# Antibody variants against a cold-shock DNA-binding protein

Target, from the cold-shock DNA-binding protein family: MATGIVKFFAQDKGFGFITPDAGGPDVFVHISAIGTGSPLQDGQKVSYDVGQDRKTGKSKAENVAVLR

Starting Fv, with heavy (HC) and light (LC) chains each numbered sequentially: VH: QVQLVQSGAEVKKPGASVKVSCKASGYSYPGNVMNWMRQAPGQGLEWMGWINEYMEIIKYADKFQGRVTFTLDTSISTAYMELSRLRSDDTAVYYCARDWVGPIIEEYWGQGTLVTVSS VL: DVVMTQSPLSLPVTLGQPASISCRSSQSLLLSNGNNGLHWYLQKPGQSPQLLIYKASNRASGVPDRFSGSGSGTDFTLKISRVEAEDVGVYYCMQTVQLPFTFGQGTKLEIK

Computed backbone of the complex, before any changes:
Amino acid sequence: MATGIVKFFAQDKGFGFITPDAGGPDVFVHISAIGTGSPLQDGQKVSYDVGQDRKTGKSKAENVAVLR
Amino acid sequence: QVQLVQSGAEVKKPGASVKVSCKASGYSYPGNVMNWMRQAPGQGLEWMGWINEYMEIIKYADKFQGRVTFTLDTSISTAYMELSRLRSDDTAVYYCARDWVGPIIEEYWGQGTLVTVSS
Amino acid sequence: DVVMTQSPLSLPVTLGQPASISCRSSQSLLLSNGNNGLHWYLQKPGQSPQLLIYKASNRASGVPDRFSGSGSGTDFTLKISRVEAEDVGVYYCMQTVQLPFTFGQGTKLEIK
């Protein structure tokens, strides 16, 4: 379980990046990883798990939820 | 500065395939996508699809599904569009265009590649 | 597919005069975040298209402030407050709300 801030989310493409609160590289997020199925907004606080993309091996966010 | 340089013009017969390259120079961001468009002579623009450089997520326009393939060679910063089973109505200038996603929206287009399909 | 309809298709303008181009979509382009997925491009003679306006009303980097976009939903307008010689070319609107992304048929702006 990690937390971060949505750096940007391109609604027309269905993906964006999260800046981790703990530091390190930005984390890719696809709309399919968001529990509500709704696009994220730039600057939103989120919680997420870090997973790996099967095809590319790169890190991505999973189980993404917006925090208050 | 970001530049997109495409491969040269091609002449093909119906039924053949063509593969257009698009080499990017300058800085690349993980959120970028490479779009492919075409423009038949004297006609407007038609979107063919996009590929995300980082996760290789691809969207094809339904019209081209099954005939078009987008690929990347990140070692040489080059994107490719391959169109198979060419028809005379595939004659067009093909463009690559990279979207930059961030606080300021910028978009860079390649110079275009004329593909002529004739018997 | 979302149909994008531009008018006029041909636009002769006297230098220094204003110009206005309309774009209408067959479906709303208003996104859930309040933005419109509608963009304007200029293709100058012999050149690749270039982005002018994104999300209906935002000027792209380097675009002069004489260009402005307005509208929401299904009706959009591109305005040029004072046409200059370098503004000659074909103007396209494009929607990015629904796949496949689609363009209007183009408006050719000429100096008369």

All structures and binding outcomes here are computed predictions, and none has been tested by experiment.

## Variant 1: HC Trp54 and Ile55

This variant has tryptophan in place of HC Tyr54 and isoleucine in place of HC Met55. Both original residues touch target Phe28 and Lys58; the tyrosine also reaches Phe17, and the methionine Asp53.

It ranks lower than the starting design, which remains the current lead. No reliable pose emerges, so contacts cannot explain the drop.

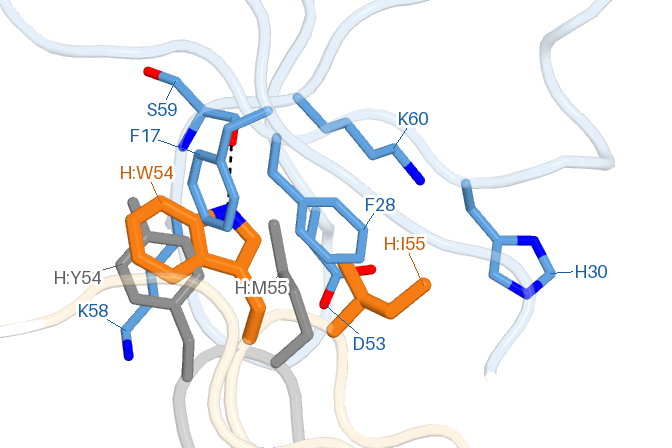
HC Trp54 and Ile55 near target Phe17, Phe28, Asp53 and Lys58, with old side chains gray, new ones orange and target residues blue. The close-ups each come from a single predicted structure, whose polar contacts are dashed; the text follows the consensus of the predictions, so the two can differ.

## Variant 2: HC Pro33 and Phe54

Proline goes in place of HC Val33, which contacts target Lys13 and Phe15, and phenylalanine in place of HC Tyr54, beside target Phe17, Phe28 and Lys58.

The pair ranks far lower, and its placement is uncertain. Proline may distort the backbone, but neither mutation is tested alone.

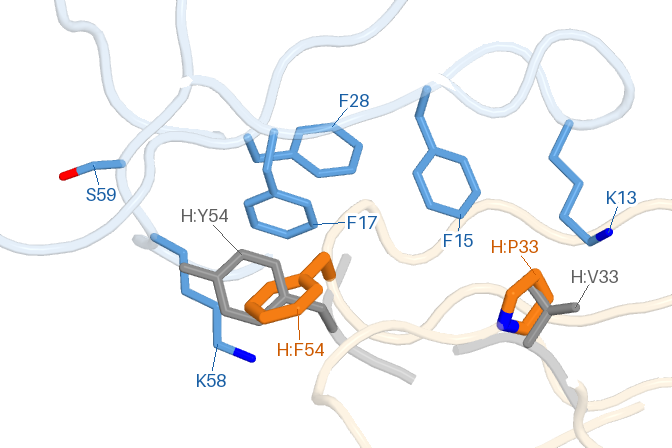
HC Pro33 and Phe54, overlaid on the earlier pose, near target Lys13, Phe15, Phe28 and Lys58.

## Variant 3: LC Phe31

Here phenylalanine stands in place of LC Leu31, which rests against target Gln11.

The variant ranks higher and becomes the current lead. The ring touches target Asp12 as well as Gln11, so its broader face probably covers this loop better. Elsewhere, HC Ile57 gains contact with target His30.

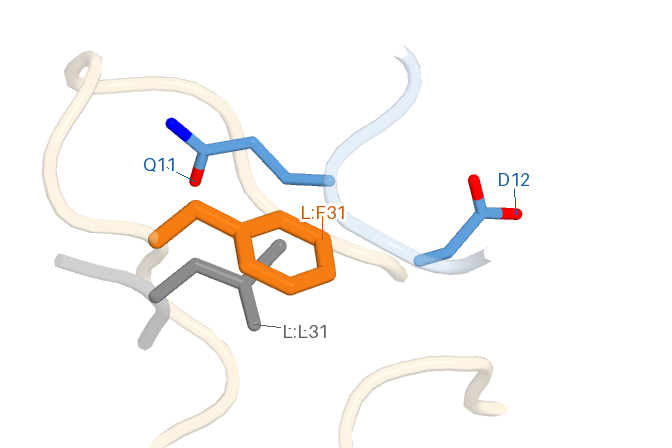
LC Phe31 beside target Gln11 and Asp12.

## Variant 4: HC Gln30 and Tyr99

The mutations are glutamine in place of HC Pro30, which touches target Phe17, and tyrosine in place of HC Asp99, which forms a salt bridge with target Lys13.

Together they rank far lower and yield no dependable pose. Losing the charge pair is a plausible cause, although losing the proline may also matter.

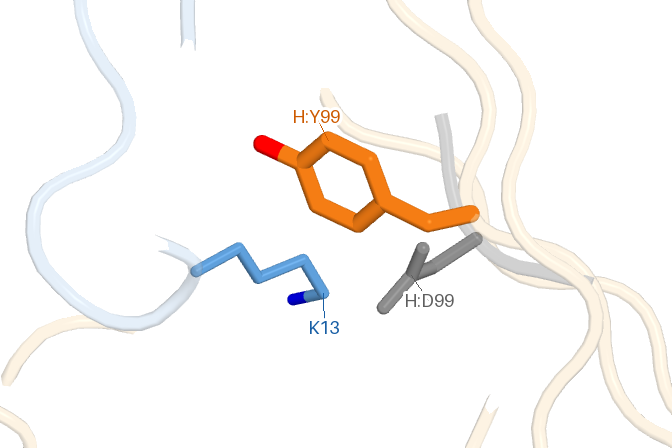
HC Tyr99, overlaid on the earlier pose, near target Lys13.

## Variant 5: HC Leu52

Leucine is put in place of HC Asn52, a polar residue lying against target Phe15.

Ranking far higher, this variant becomes the current lead, with LC Phe31 retained. Leucine contacts both Phe15 and Phe28 on the target's strands, and its hydrocarbon side chain likely suits those rings better than an amide does. HC Tyr54 also shifts its hydrogen bonding from target Lys58 to the Ser59 backbone.

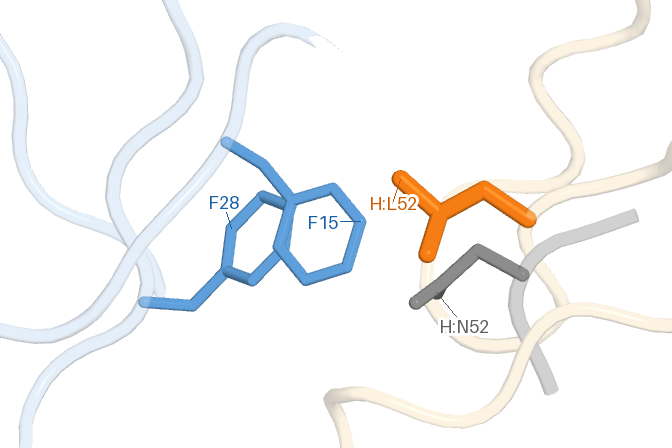
HC Leu52 with target Phe15 and Phe28.

## Variant 6: HC Gln55

HC Met55 now touches target Phe28, Asp53 and Lys60. With glutamine in its place, the design ranks far lower.

Glutamine keeps the first two contacts but loses Lys60. Although similar in length, it is polar and probably a poorer partner for the aromatic ring.

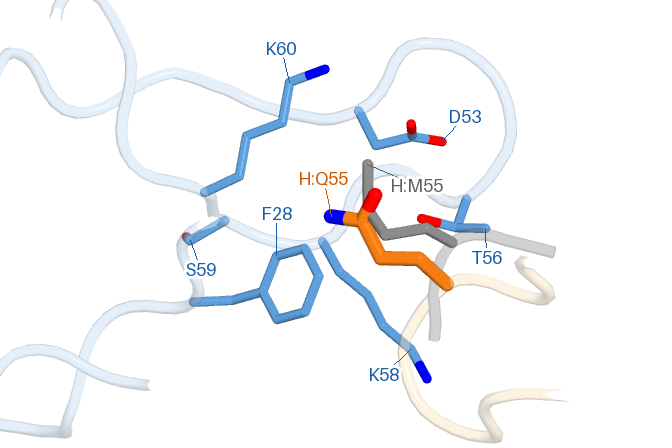
HC Gln55 near target Phe28, Asp53 and Lys60.

## Variant 7: HC Ser31

Serine goes in place of HC Gly31, which only grazes target Phe15 and Phe17.

The ranking is essentially unchanged, and the current lead keeps glycine. Serine brushes the same rings and target Phe8, apparently adding little useful packing.

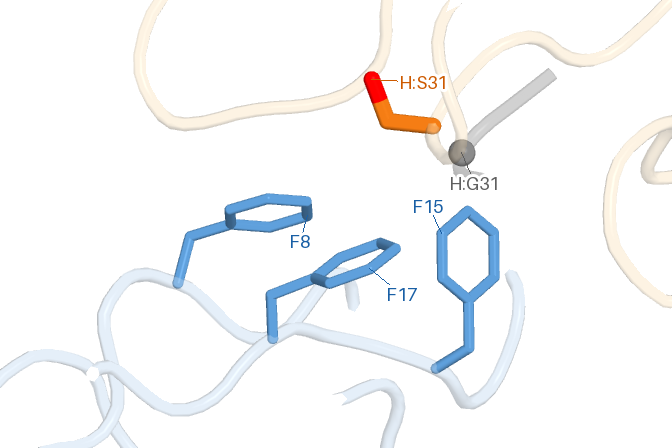
HC Ser31 near target Phe8, Phe15 and Phe17.

## Variant 8: HC Phe57

This variant carries phenylalanine in place of HC Ile57, a neighbor of target His30.

It ranks far lower. The ring still meets His30, while HC Glu56 loses contact with target Thr56 and LC Thr96 loses its hydrogen bond to target Asp12. The extra bulk may shift the antibody's fit.

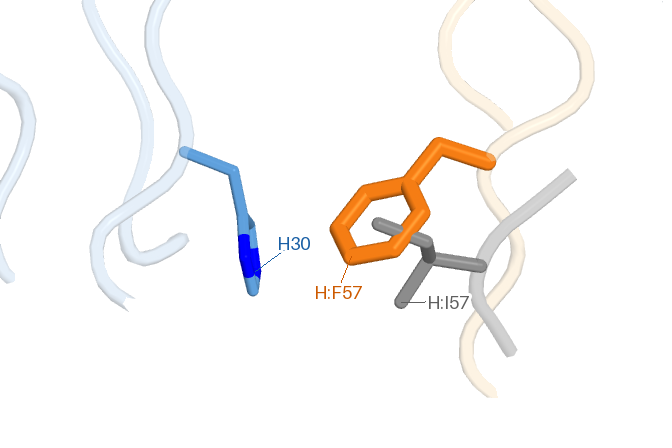
HC Phe57 beside target His30.

## Variant 9: HC Leu31 and Leu102

Leucines stand in place of HC Gly31, which skims target Phe15 and Phe17, and HC Gly102, which skims target Phe8.

The result ranks far lower. Both leucines contact target Phe8, and HC Leu31 also meets Phe15 and Phe17, but HC Pro30 loses its contact with Phe17. One or both sites may need a small residue or a flexible backbone.

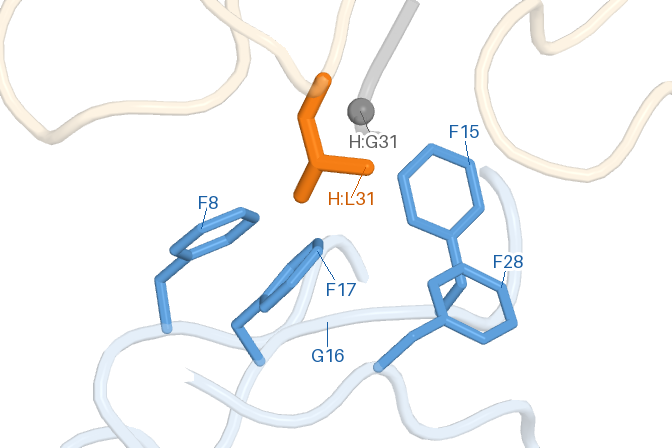
HC Leu31 with target Phe8, Phe15 and Phe17.

## Variant 10: HC Tyr102

Tyrosine in place of HC Gly102 puts a ring where there was only marginal contact with target Phe8.

This mutation ranks lower. Tyrosine lies against target Lys7 and Phe8, but HC Ile57 loses target His30 and HC Val101 loses target Lys13. Accommodating the ring seems to cost more than it gains.

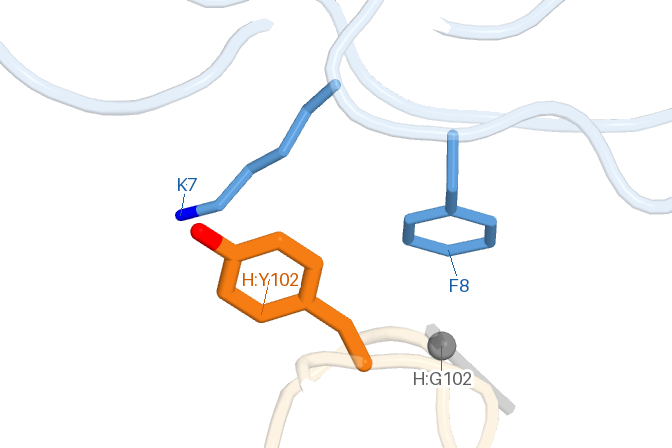
HC Tyr102 beside target Lys7 and Phe8.

## Variant 11: HC Phe52 and Phe54

Phenylalanines go in place of HC Leu52, on target Phe15 and Phe28, and HC Tyr54, which touches target Phe28 and Lys58 and hydrogen-bonds to Ser59.

The combination ranks far lower. Both rings reach target Phe17, but HC Phe54 loses Phe28 and the Ser59 bond. Crowding by the larger residue at HC 52 is one possible explanation.

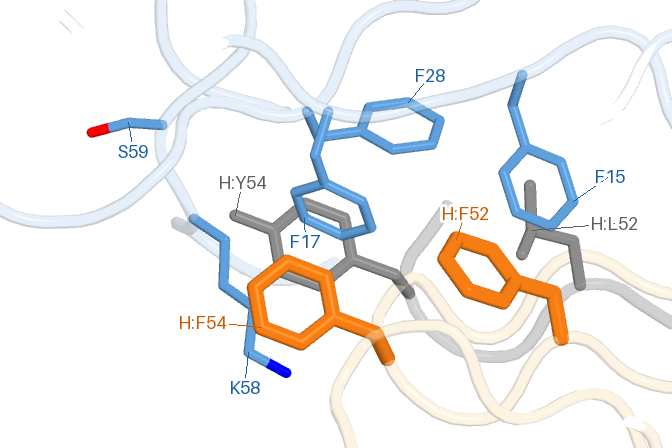
HC Phe52 and Phe54 among target Phe15, Phe17, Phe28 and Lys58.

## Variant 12: HC Tyr52

The sole mutation is tyrosine in place of HC Leu52, facing target Phe15 and Phe28.

The variant ranks far lower. Tyrosine retains both contacts, yet HC Val33 loses target Phe15 and HC Tyr54 loses target Phe28. This suggests that a ring here displaces its neighbors.

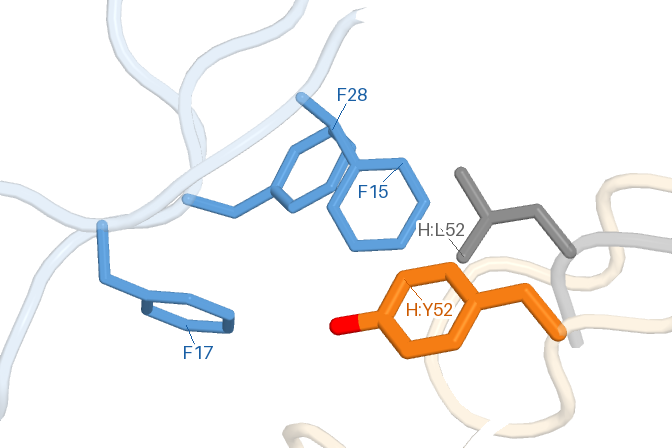
HC Tyr52 near target Phe15, Phe17 and Phe28.

## Variant 13: HC Ile52 and Glu54

Isoleucine in place of HC Leu52 accompanies glutamate in place of HC Tyr54. Between them, the outgoing residues cover target Phe15, Phe28 and Lys58.

This pair ranks far lower, even though isoleucine keeps leucine's partners and glutamate forms a salt bridge with target Lys58. A charge against target Phe17 and Phe28 may be costly, or isoleucine's branching may fit poorly.

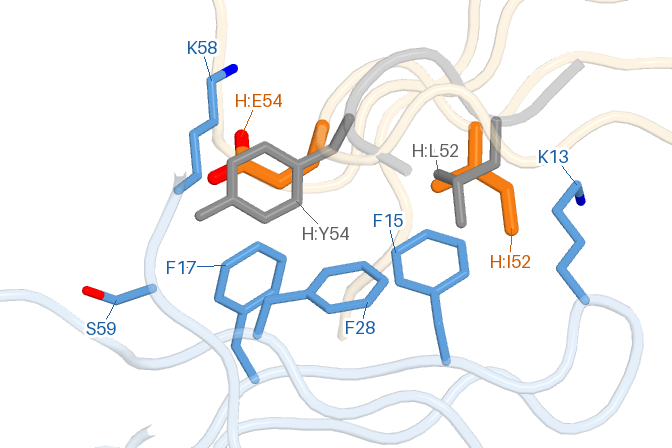
HC Ile52 and Glu54 with target Phe15, Phe17, Phe28 and Lys58.

## Variant 14: HC Trp54

Tryptophan now appears alone in place of HC Tyr54, the partner of target Phe28, Lys58 and Ser59.

It ranks about level with the current lead and is not carried forward. Packing on Phe28 and Lys58 persists, and a backbone hydrogen bond to Lys58 replaces the Ser59 bond. The tyrosine hydroxyl therefore seems dispensable.

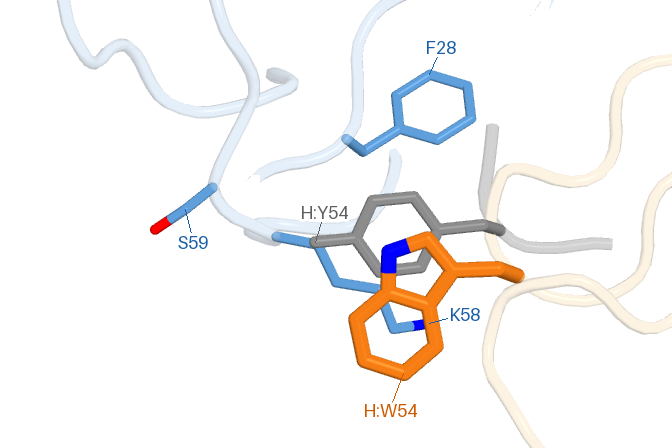
HC Trp54 near target Phe28, Lys58 and Ser59.

## Variant 15: HC His31 and LC Gln32

Histidine goes in place of HC Gly31, in faint contact with target Phe15 and Phe17, and glutamine in place of LC Ser32, which hydrogen-bonds to target Gln11.

The design ranks far lower. Histidine contacts target Phe8 and Phe17 and hydrogen-bonds to Asp26, while glutamine leaves Gln11 and scarcely reaches target Pro39. Either the lost bonds or bulk at HC 31 could be responsible.

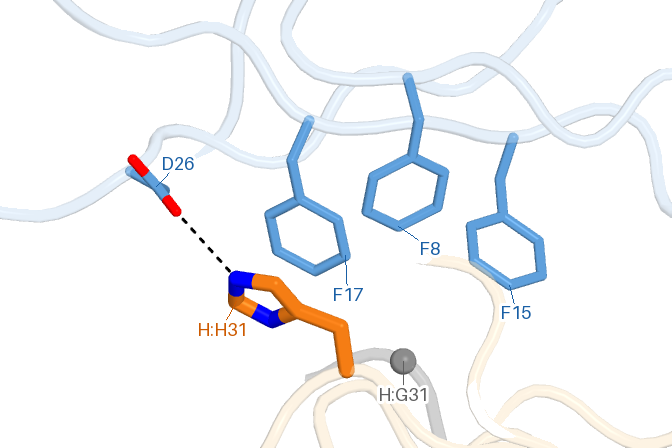
HC His31 with target Phe8, Phe15, Phe17 and Asp26.

## Variant 16: HC Phe54 and Glu99

Phenylalanine stands in place of HC Tyr54, beside target Phe28, Lys58 and Ser59, and glutamate in place of HC Asp99, which pairs with target Lys13.

The variant ranks higher and becomes the current lead. Phenylalanine keeps the packing and trades the Ser59 bond for a backbone hydrogen bond to Lys58. Glutamate preserves the salt bridge, though near the like charge of target Asp12. A less polar ring or a longer acid might help, but their contributions cannot be separated.

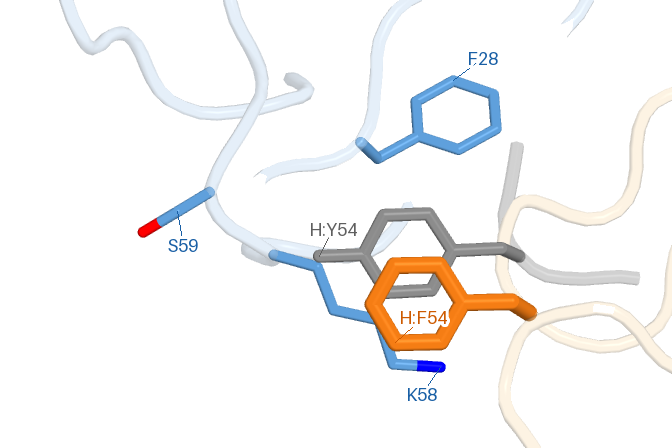
HC Phe54 near target Phe28, Lys58 and Ser59.

## The resulting design

The best design combines LC Phe31 with HC Leu52, Phe54 and Glu99. It ranks far higher than the start in predicted binding, and its interface is modeled with confidence.

Its sequence: VH: QVQLVQSGAEVKKPGASVKVSCKASGYSYPGNVMNWMRQAPGQGLEWMGWILEFMEIIKYADKFQGRVTFTLDTSISTAYMELSRLRSDDTAVYYCAREWVGPIIEEYWGQGTLVTVSS VL: DVVMTQSPLSLPVTLGQPASISCRSSQSLLFSNGNNGLHWYLQKPGQSPQLLIYKASNRASGVPDRFSGSGSGTDFTLKISRVEAEDVGVYYCMQTVQLPFTFGQGTKLEIK

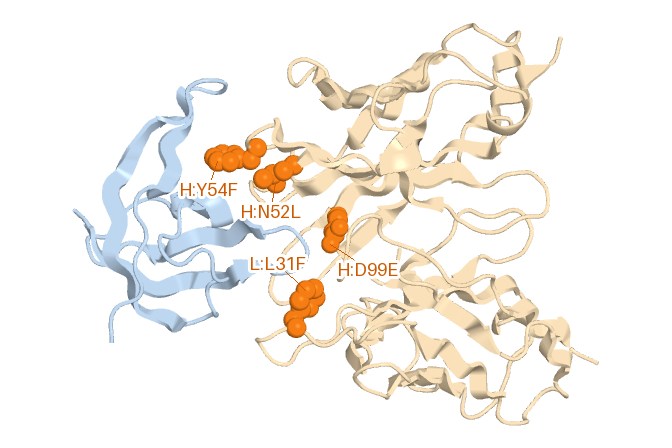
The final complex, with the target pale blue, the antibody pale orange and side chains that differ from the start as orange spheres.

## What the predictions favor

The predictions favor nonpolar side chains of matched size over the target's aromatic strands. Leucine at HC 52, against target Phe15 and Phe28, has the clearest support. Around it, they favor an aromatic residue at HC 54, methionine at HC 55 and isoleucine at HC 57. HC Pro30, Val33, Val101 and Pro103 extend the packing over target Phe8, Phe15 and Phe17.

At the target's Gln11 to Lys13 loop, the preferred designs have phenylalanine at LC 31, a hydrogen-bonding serine at LC 32 and an acid at HC 99, although the last two are only tested in paired mutations.

The predictions disfavor rings at HC 52 and 57, a polar amide at HC 52 or 55, and bulky replacements for HC Gly31 and Gly102, with the Gly31 evidence again coming from pairs. In these models, a larger side chain often gains contacts of its own while its neighbors lose theirs.